Interviewer: The target is 8-oxo-dGTP diphosphatase from Bacillota, with this sequence: MSKAEKTIITNMCMIENDKGQILIQDRVSSNWPGVTFPGGKVEKNESFVDSVIREVFEEIGLVIKNPQICGTKQFQTEDDERYIVLMYKTNQYSGNLRSSDEGEVFWIDKYELGTYNLANDFNEMFRVMDSDTLSEFYYDESWNVQLK

The starting minibinder is: MSEFLKRIVARVEKLNGGLPGFPEIMEKVARDIEENGNLPDDDHEAAAYLAHQFMKEFNYVASQ

Predicted starting complex, target first:
Amino acid sequence: MSKAEKTIITNMCMIENDKGQILIQDRVSSNWPGVTFPGGKVEKNESFVDSVIREVFEEIGLVIKNPQICGTKQFQTEDDERYIVLMYKTNQYSGNLRSSDEGEVFWIDKYELGTYNLANDFNEMFRVMDSDTLSEFYYDESWNVQLK
Amino acid sequence: MSEFLKRIVARVEKLNGGLPGFPEIMEKVARDIEENGNLPDDDHEAAAYLAHQFMKEFNYVASQ
């Protein structure tokens, strides 16, 4: 019965500075402009950690170190594939923020996050990422959000 | 409705299109998103979010 399952694995990274601020990306060139964390798809034959380091560097120019898993988001797609977002955080980085024609990047206090145009599920993702007790954002079979 | 949103609605129809009232409920949900919200950039995440919003409205309507 059990068969290999098609999977799509992605990542995102919440980067914190020594003031406890987080780095956000306000993407003006996407289909829907809005605030997000840097990240992208894990490539074939790529380690998860190498992937998030690469994506952050490609998108915003920082070289992060020691990214730690702080949560996951996952669900079955409409094509019955397992979609996984590996949520990382780190406070170790170097390099210079790159000016981007895709959008601005800047540091905010966590309490300011509600003042931005967010995708609605971003708040629940952030709750998981910023929690010591939550591990997962799950869309169940009825498409309800379960935070676990 | 934008071409992106139309594509995402079509993905959700594969999931929920057999439910009673799908066209009317989806039209309301899609209009609300166009006017007041946004979607994730990735097609699969956008479809999951739209399916979530559809099910919230479906359950609300069923409870009336």
């Amino acid at each position: 019965m059990s068969k290999a399952e098609k999977t799509i694995i992605t990542n995102m990274c919440m980067i914190e500075n020594d003031k406890g601020q987080i780095l956000i990306q306000d993407r003006v060139s996407s289909n829907w402009p809005g605030v997000t964390f840097p990240g992208g798809k894990v490539e074939k034959n790529e380690s998860f950690v190498d992937s998030v380091i690469r994506e952050v560097f490609e998108e915003i120019g920082l070289v992060i170190k020691n990214p730690q898993i702080c949560g996951t988001k996952q669900f079955q797609t409409e094509d019955d594939e397992r979609y996984i977002v590996l949520m990382y955080k780190t406070n170790q980085y170097s390099g210079n923020l790159r000016s981007s024609d895709e959008g601005e990047v800047f540091w905010i206090d966590k309490y300011e996050l509600g003042t931005y145009n967010l995708a609605n599920d971003f708040n629940e993702m952030f709750r998981v990422m910023d929690s010591d007790t939550l591990s997962e954002f799950y869309y169940d079979e009825s498409w309800n959000v379960q935070l676990k | 409705m934008s071409e992106f949103l139309k594509r995402i609605v079509a993905r959700v129809e594969k999931l929920n299109g057999g439910l009673p009232g799908f066209p009317e409920i989806m039209e309301k949900v899609a209009r609300d998103i166009e006017e007041n919200g946004n979607l994730p950039d990735d097609d699969h995440e956008a479809a999951a979010y739209l399916a979530h919003q559809f099910m919230k409205e479906f359950n609300y309507v069923a409870s009336q």

Designer: All structures and outcomes here are model predictions, and none is an experimental measurement.

Interviewer: What happens with L15H and E45D, both in binder helices? L15 rests against target E78 and W143, while E45 salt-bridges target K73, hydrogen-bonds to Y83 and lies against F75 and Y83.

Designer: The mutant is predicted to bind far more weakly. H15 hydrogen-bonds to the target's E78 backbone but leaves W143. D45 keeps only the salt bridge, probably being too short for the aromatic contacts. Either mutation could be responsible.

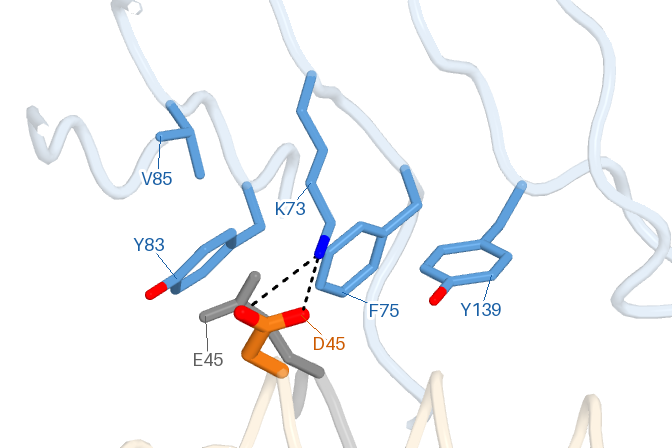
E45D near target K73, F75 and Y83, with the old side chain gray, the new one orange and target residues blue. Throughout, dashed lines are the polar contacts of just the one model drawn; some don't hold up in repeat predictions, and the text doesn't count them.

Interviewer: And R11F with A51W? R11, in helix 1, salt-bridges target E78; A51, in helix 3, touches target W143.

Designer: They are expected to reduce affinity greatly, and no reliable binding pose emerges. Phenylalanine cannot replace the charge pair, and tryptophan may not fit where alanine sits.

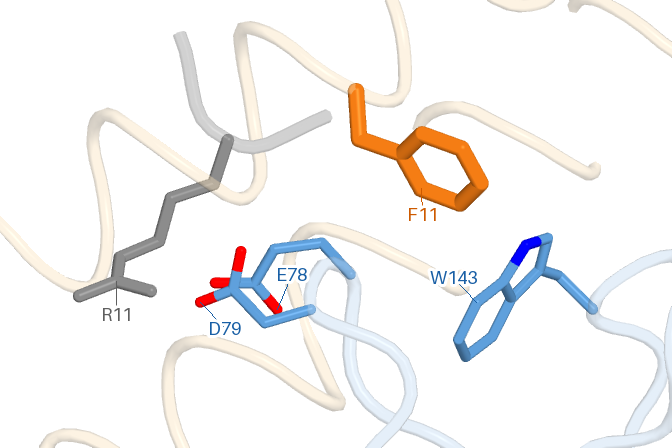
R11F overlaid on the earlier pose, near target E78, D79 and W143.

Interviewer: What about E45S alone, changing the glutamate that meets target K73 and Y83?

Designer: It is predicted to be very harmful. The binder's placement becomes uncertain. Serine is short and neutral, so this single change suggests that glutamate's reach, charge or both matter greatly.

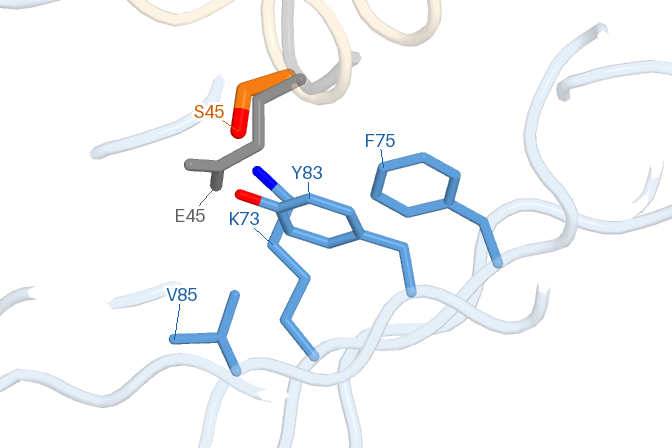
E45S overlaid on the earlier pose, near target K73, F75 and Y83.

Interviewer: How does Y49I fare? This helix 3 tyrosine hydrogen-bonds to target N120 and leans on N120 and D121.

Designer: It is expected to enhance affinity and becomes the working design. I49 keeps both neighbors without the hydrogen bond, while binder N38 gains backbone hydrogen bonds to target N120 and contact with L118. The smaller side chain may let the two loops settle together.

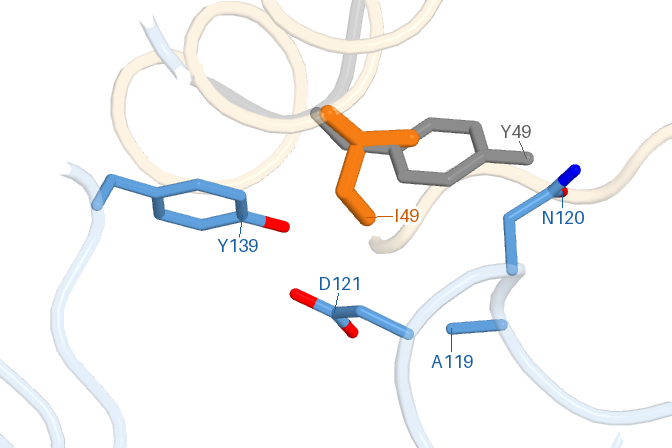
Y49I beside target A119, N120 and D121.

Interviewer: Now take F4K with E45D. F4, in helix 1, lies against target N31 and W32, and E45 still meets target K73 and Y83.

Designer: This mutant is far inferior by the score, with no dependable pose. Shortening E45 is again a suspect, though replacing an aromatic neighbor of tryptophan with lysine could contribute.

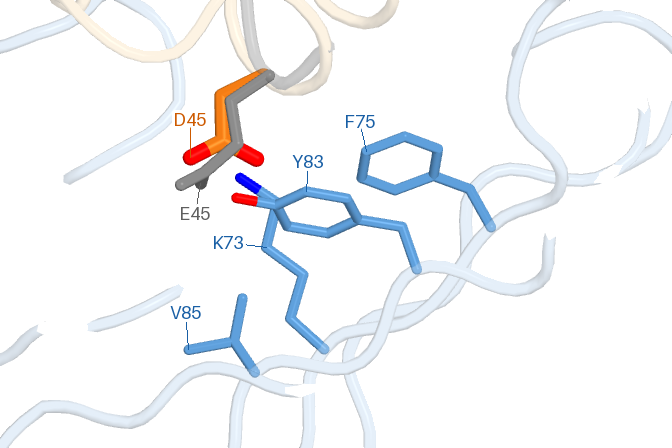
E45D overlaid on the earlier pose, near target K73, F75 and Y83.

Interviewer: What of F4R and H44Y? F4 touches target N31 and W32; H44, in helix 3, touches target I8, F75, T77 and Y83.

Designer: Together they are predicted to be harmless but no improvement, so the working design stays. R4 still meets target W32, and Y44 keeps all four neighbors. Similar packing may explain the similar result.

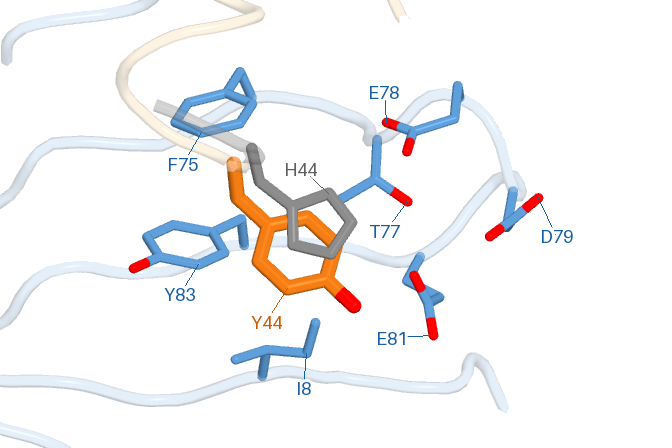
H44Y among target I8, F75, T77 and Y83.

Interviewer: Consider I33A and D41T. I33, in helix 2, contacts target W32, and binder loop residue D41 hydrogen-bonds to target S29.

Designer: Weaker binding is predicted. A33 hardly reaches W32, and T41 trades its hydrogen bond for contact with target R27. Binder N38 loses hydrogen bonds to target P33 and N117, although other bonds form, so a disturbed loop may be the cost.

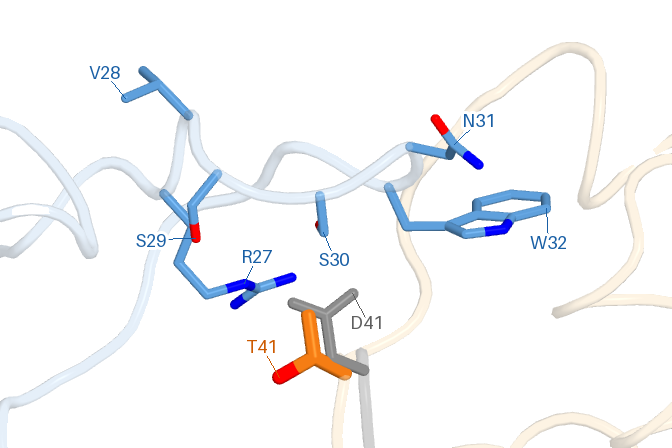
D41T near target R27, S29 and W32.

Interviewer: And I33N with H52W? I33 sits against target W32. H52, in helix 3, contacts target Y139, W143 and V145 and hydrogen-bonds to the W143 backbone.

Designer: A large reduction in affinity is expected. N33 only grazes the target. W52 leaves target W143 for D121 and E124, perhaps because it is too bulky, and binder N38 loses the same two hydrogen bonds.

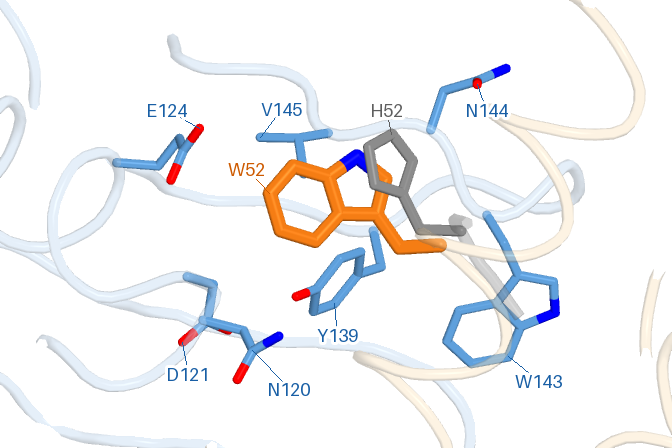
H52W near target D121, E124, Y139 and W143.

Interviewer: How about L15K and A48K? L15 touches target E78 and W143; A48, in helix 3, nestles among target F75, Y139 and W143.

Designer: The pair is predicted to be very harmful, and the model cannot place the binder with confidence. A long, charged side chain probably suits that aromatic cluster poorly, but neither mutation is isolated.

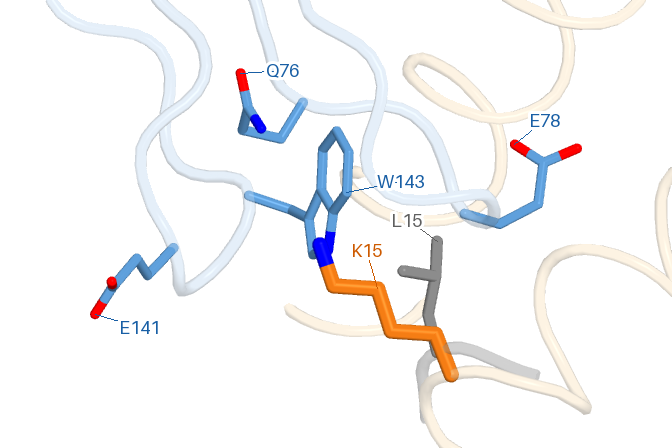
L15K overlaid on the earlier pose, near target Q76, E78, E141 and W143.

Interviewer: What do H44D and I49Y do? H44 contacts target I8, F75, T77 and Y83, and I49 contacts target N120 and D121.

Designer: By the score, the result is far inferior. D44 loses I8 and F75 and brings a negative charge near target E78, which likely repels it. Y49 regains its hydrogen bond but undoes the earlier favorable mutation.

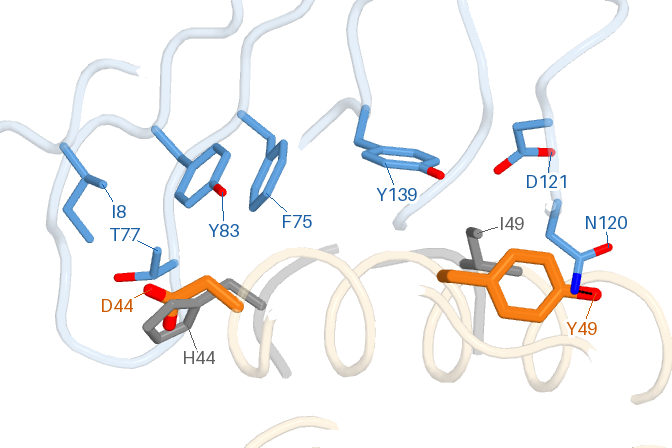
H44D and I49Y with target T77, Y83, N120 and D121.

Interviewer: Suppose I49Y accompanies H52Y. I49 lies by target N120 and D121, and H52 bonds to the target's W143 backbone.

Designer: That mutant is predicted to bind much more weakly. Both tyrosines keep their positions' packing partners, but the bond to W143 disappears, as does a backbone bond between binder N38 and target N120. Packing apparently cannot compensate.

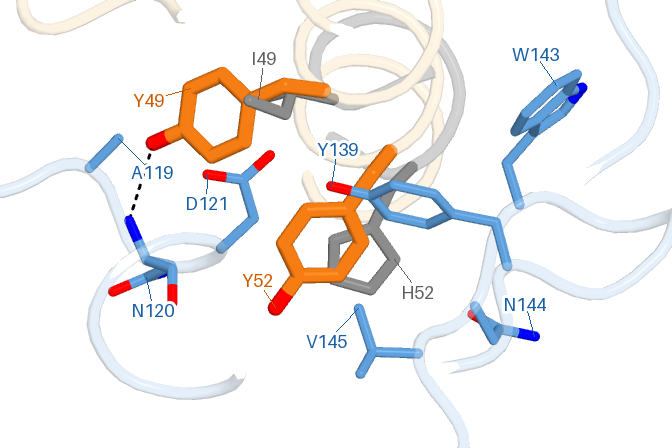
H52Y and I49Y near target N120, D121, Y139 and W143.

Interviewer: Then L39E and A48E? Binder loop residue L39 rests on target W32, and A48 faces target F75, Y139 and W143.

Designer: They are expected to reduce affinity sharply. No trustworthy pose is found. Both put carboxylates against aromatic surfaces, where shedding water is probably costly.

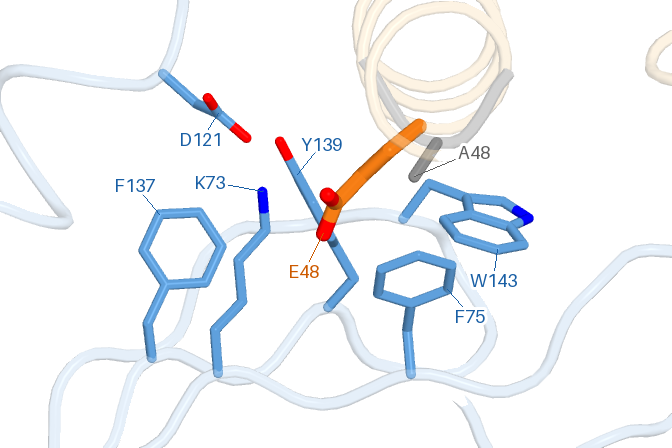
A48E overlaid on the earlier pose, near target F75, Y139 and W143.

Interviewer: What about L39F with H52N? L39 meets target W32, and H52 meets target Y139, W143 and V145.

Designer: This combination is predicted to be harmful. N52 preserves the backbone hydrogen bond but loses V145, and F39 merely brushes target W32 and A119. Shape may matter at 39 as well as hydrophobicity.

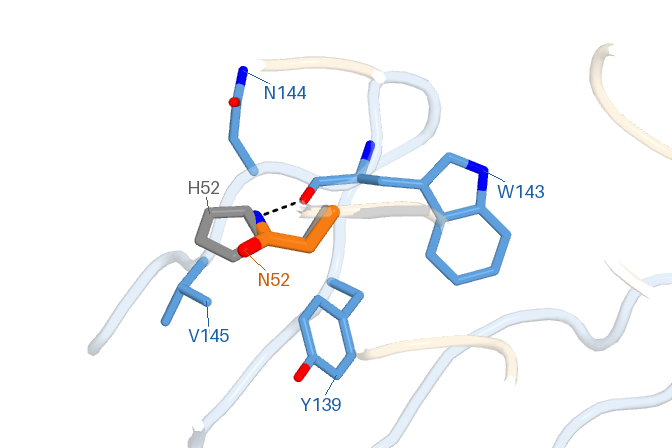
H52N beside target Y139, W143 and V145.

Interviewer: How do A47K and A51F fare? In helix 3, A47 scarcely reaches target E78, while A51 touches target W143.

Designer: Much weaker binding is predicted. K47 salt-bridges E78 and F51 contacts E78 and W143, but binder K14 loses its contact with E78 and its salt bridge to target D79. The added bulk may displace helix 1.

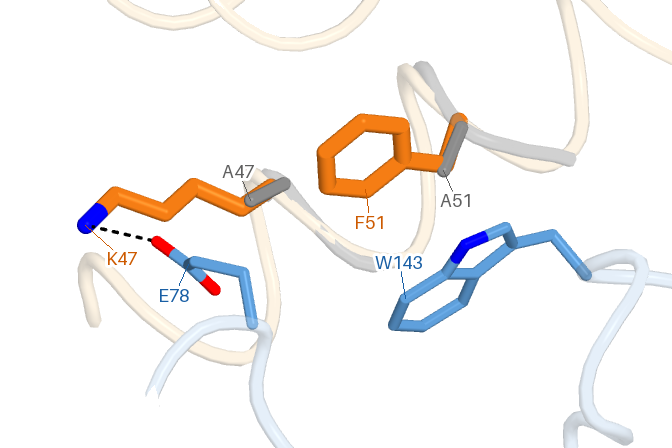
A51F and A47K beside target E78 and W143.

Interviewer: And L39T with I49L? L39 lies on target W32, and I49 on target N120 and D121.

Designer: The mutant is far inferior by the score. With no credible pose, contacts cannot explain why. Threonine offers tryptophan less hydrophobic surface, but leucine's different branching could also matter.

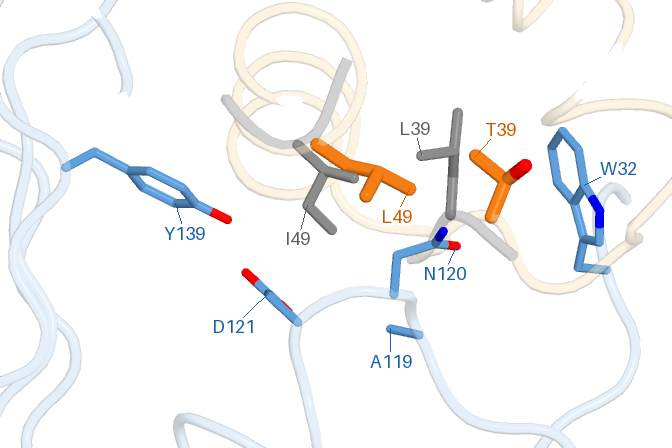
I49L and L39T overlaid on the earlier pose, near target W32, N120 and D121.

Interviewer: Take L15R and H44A. L15 touches target E78 and W143; H44 touches target I8, F75, T77 and Y83.

Designer: Tighter binding is predicted, and both enter the working design. R15 keeps leucine's neighbors and hydrogen-bonds to the backbones of target Q76 and E141, while binder N16 gains a bond to W143. A44 touches only Y83. Arginine's reach and multiple hydrogen-bond donors plausibly help, though the credit cannot be divided.

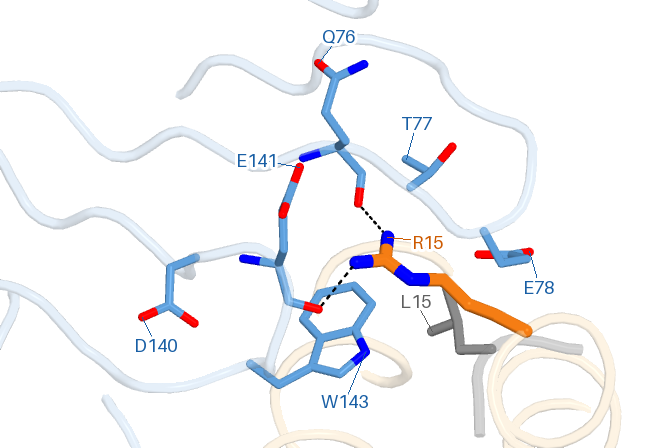
L15R among target Q76, E78, E141 and W143.

Interviewer: What about A30V and I33M in helix 2? A30 has no consistent target contact, and I33 touches target W32.

Designer: They are predicted to be helpful and are carried forward. V30 also lacks a consistent contact, and M33 only skims target W32 and N120. Binder N38 gains a hydrogen bond to the target's A119 backbone, but the mutated residues' own contacts don't explain the improvement.

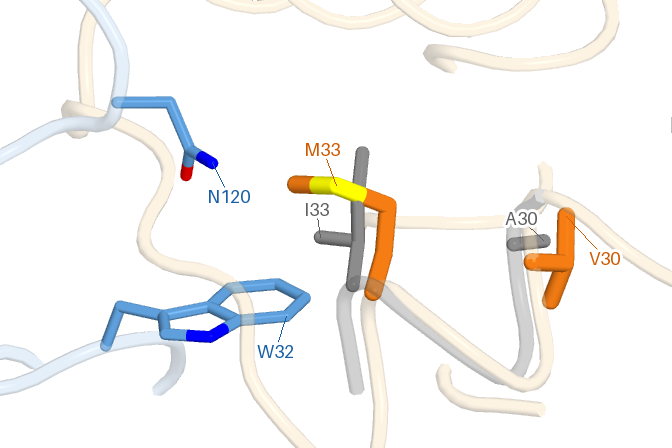
I33M and A30V with target W32 and N120.

Interviewer: Which design comes out best?

Designer: The one combining L15R, A30V, I33M, H44A and Y49I. It is far superior to the start by the score, and its interface is confidently predicted. Its sequence is: MSEFLKRIVARVEKRNGGLPGFPEIMEKVVRDMEENGNLPDDDAEAAAILAHQFMKEFNYVASQ

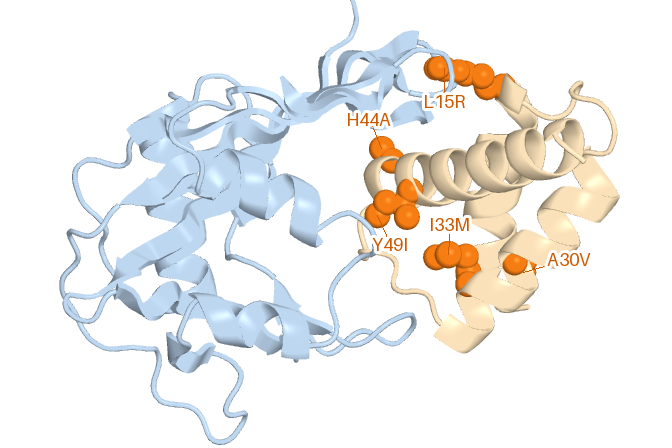
The final complex, with the target pale blue, the binder pale orange and side chains that differ from the start as orange spheres.

Interviewer: So what does this target want from a binder?

Designer: The predictions favor glutamate at binder position 45, reaching target K73 and Y83, and isoleucine over tyrosine at 49, beside target N120. Those preferences rest on single mutations; the rest come from pairs or modelled contacts.

Against the target's aromatic patch of F75, Y139 and W143, they favor alanine at binder 48, alanine at 51 beside W143, and histidine at 52 bonding to its backbone. Binder R11 and K14 complement target E78 and D79, R15 reaches backbone groups, and D42 pairs with target K41. Binder L39 covers target W32, while N38 hydrogen-bonds along the target's N117 to N120 loop. Binder positions 4 and 44 appear more tolerant.

The predictions argue against shortening E45, putting charge at 39 or 48, adding bulky rings at 51 or 52, and placing an acid at 44, near target E78.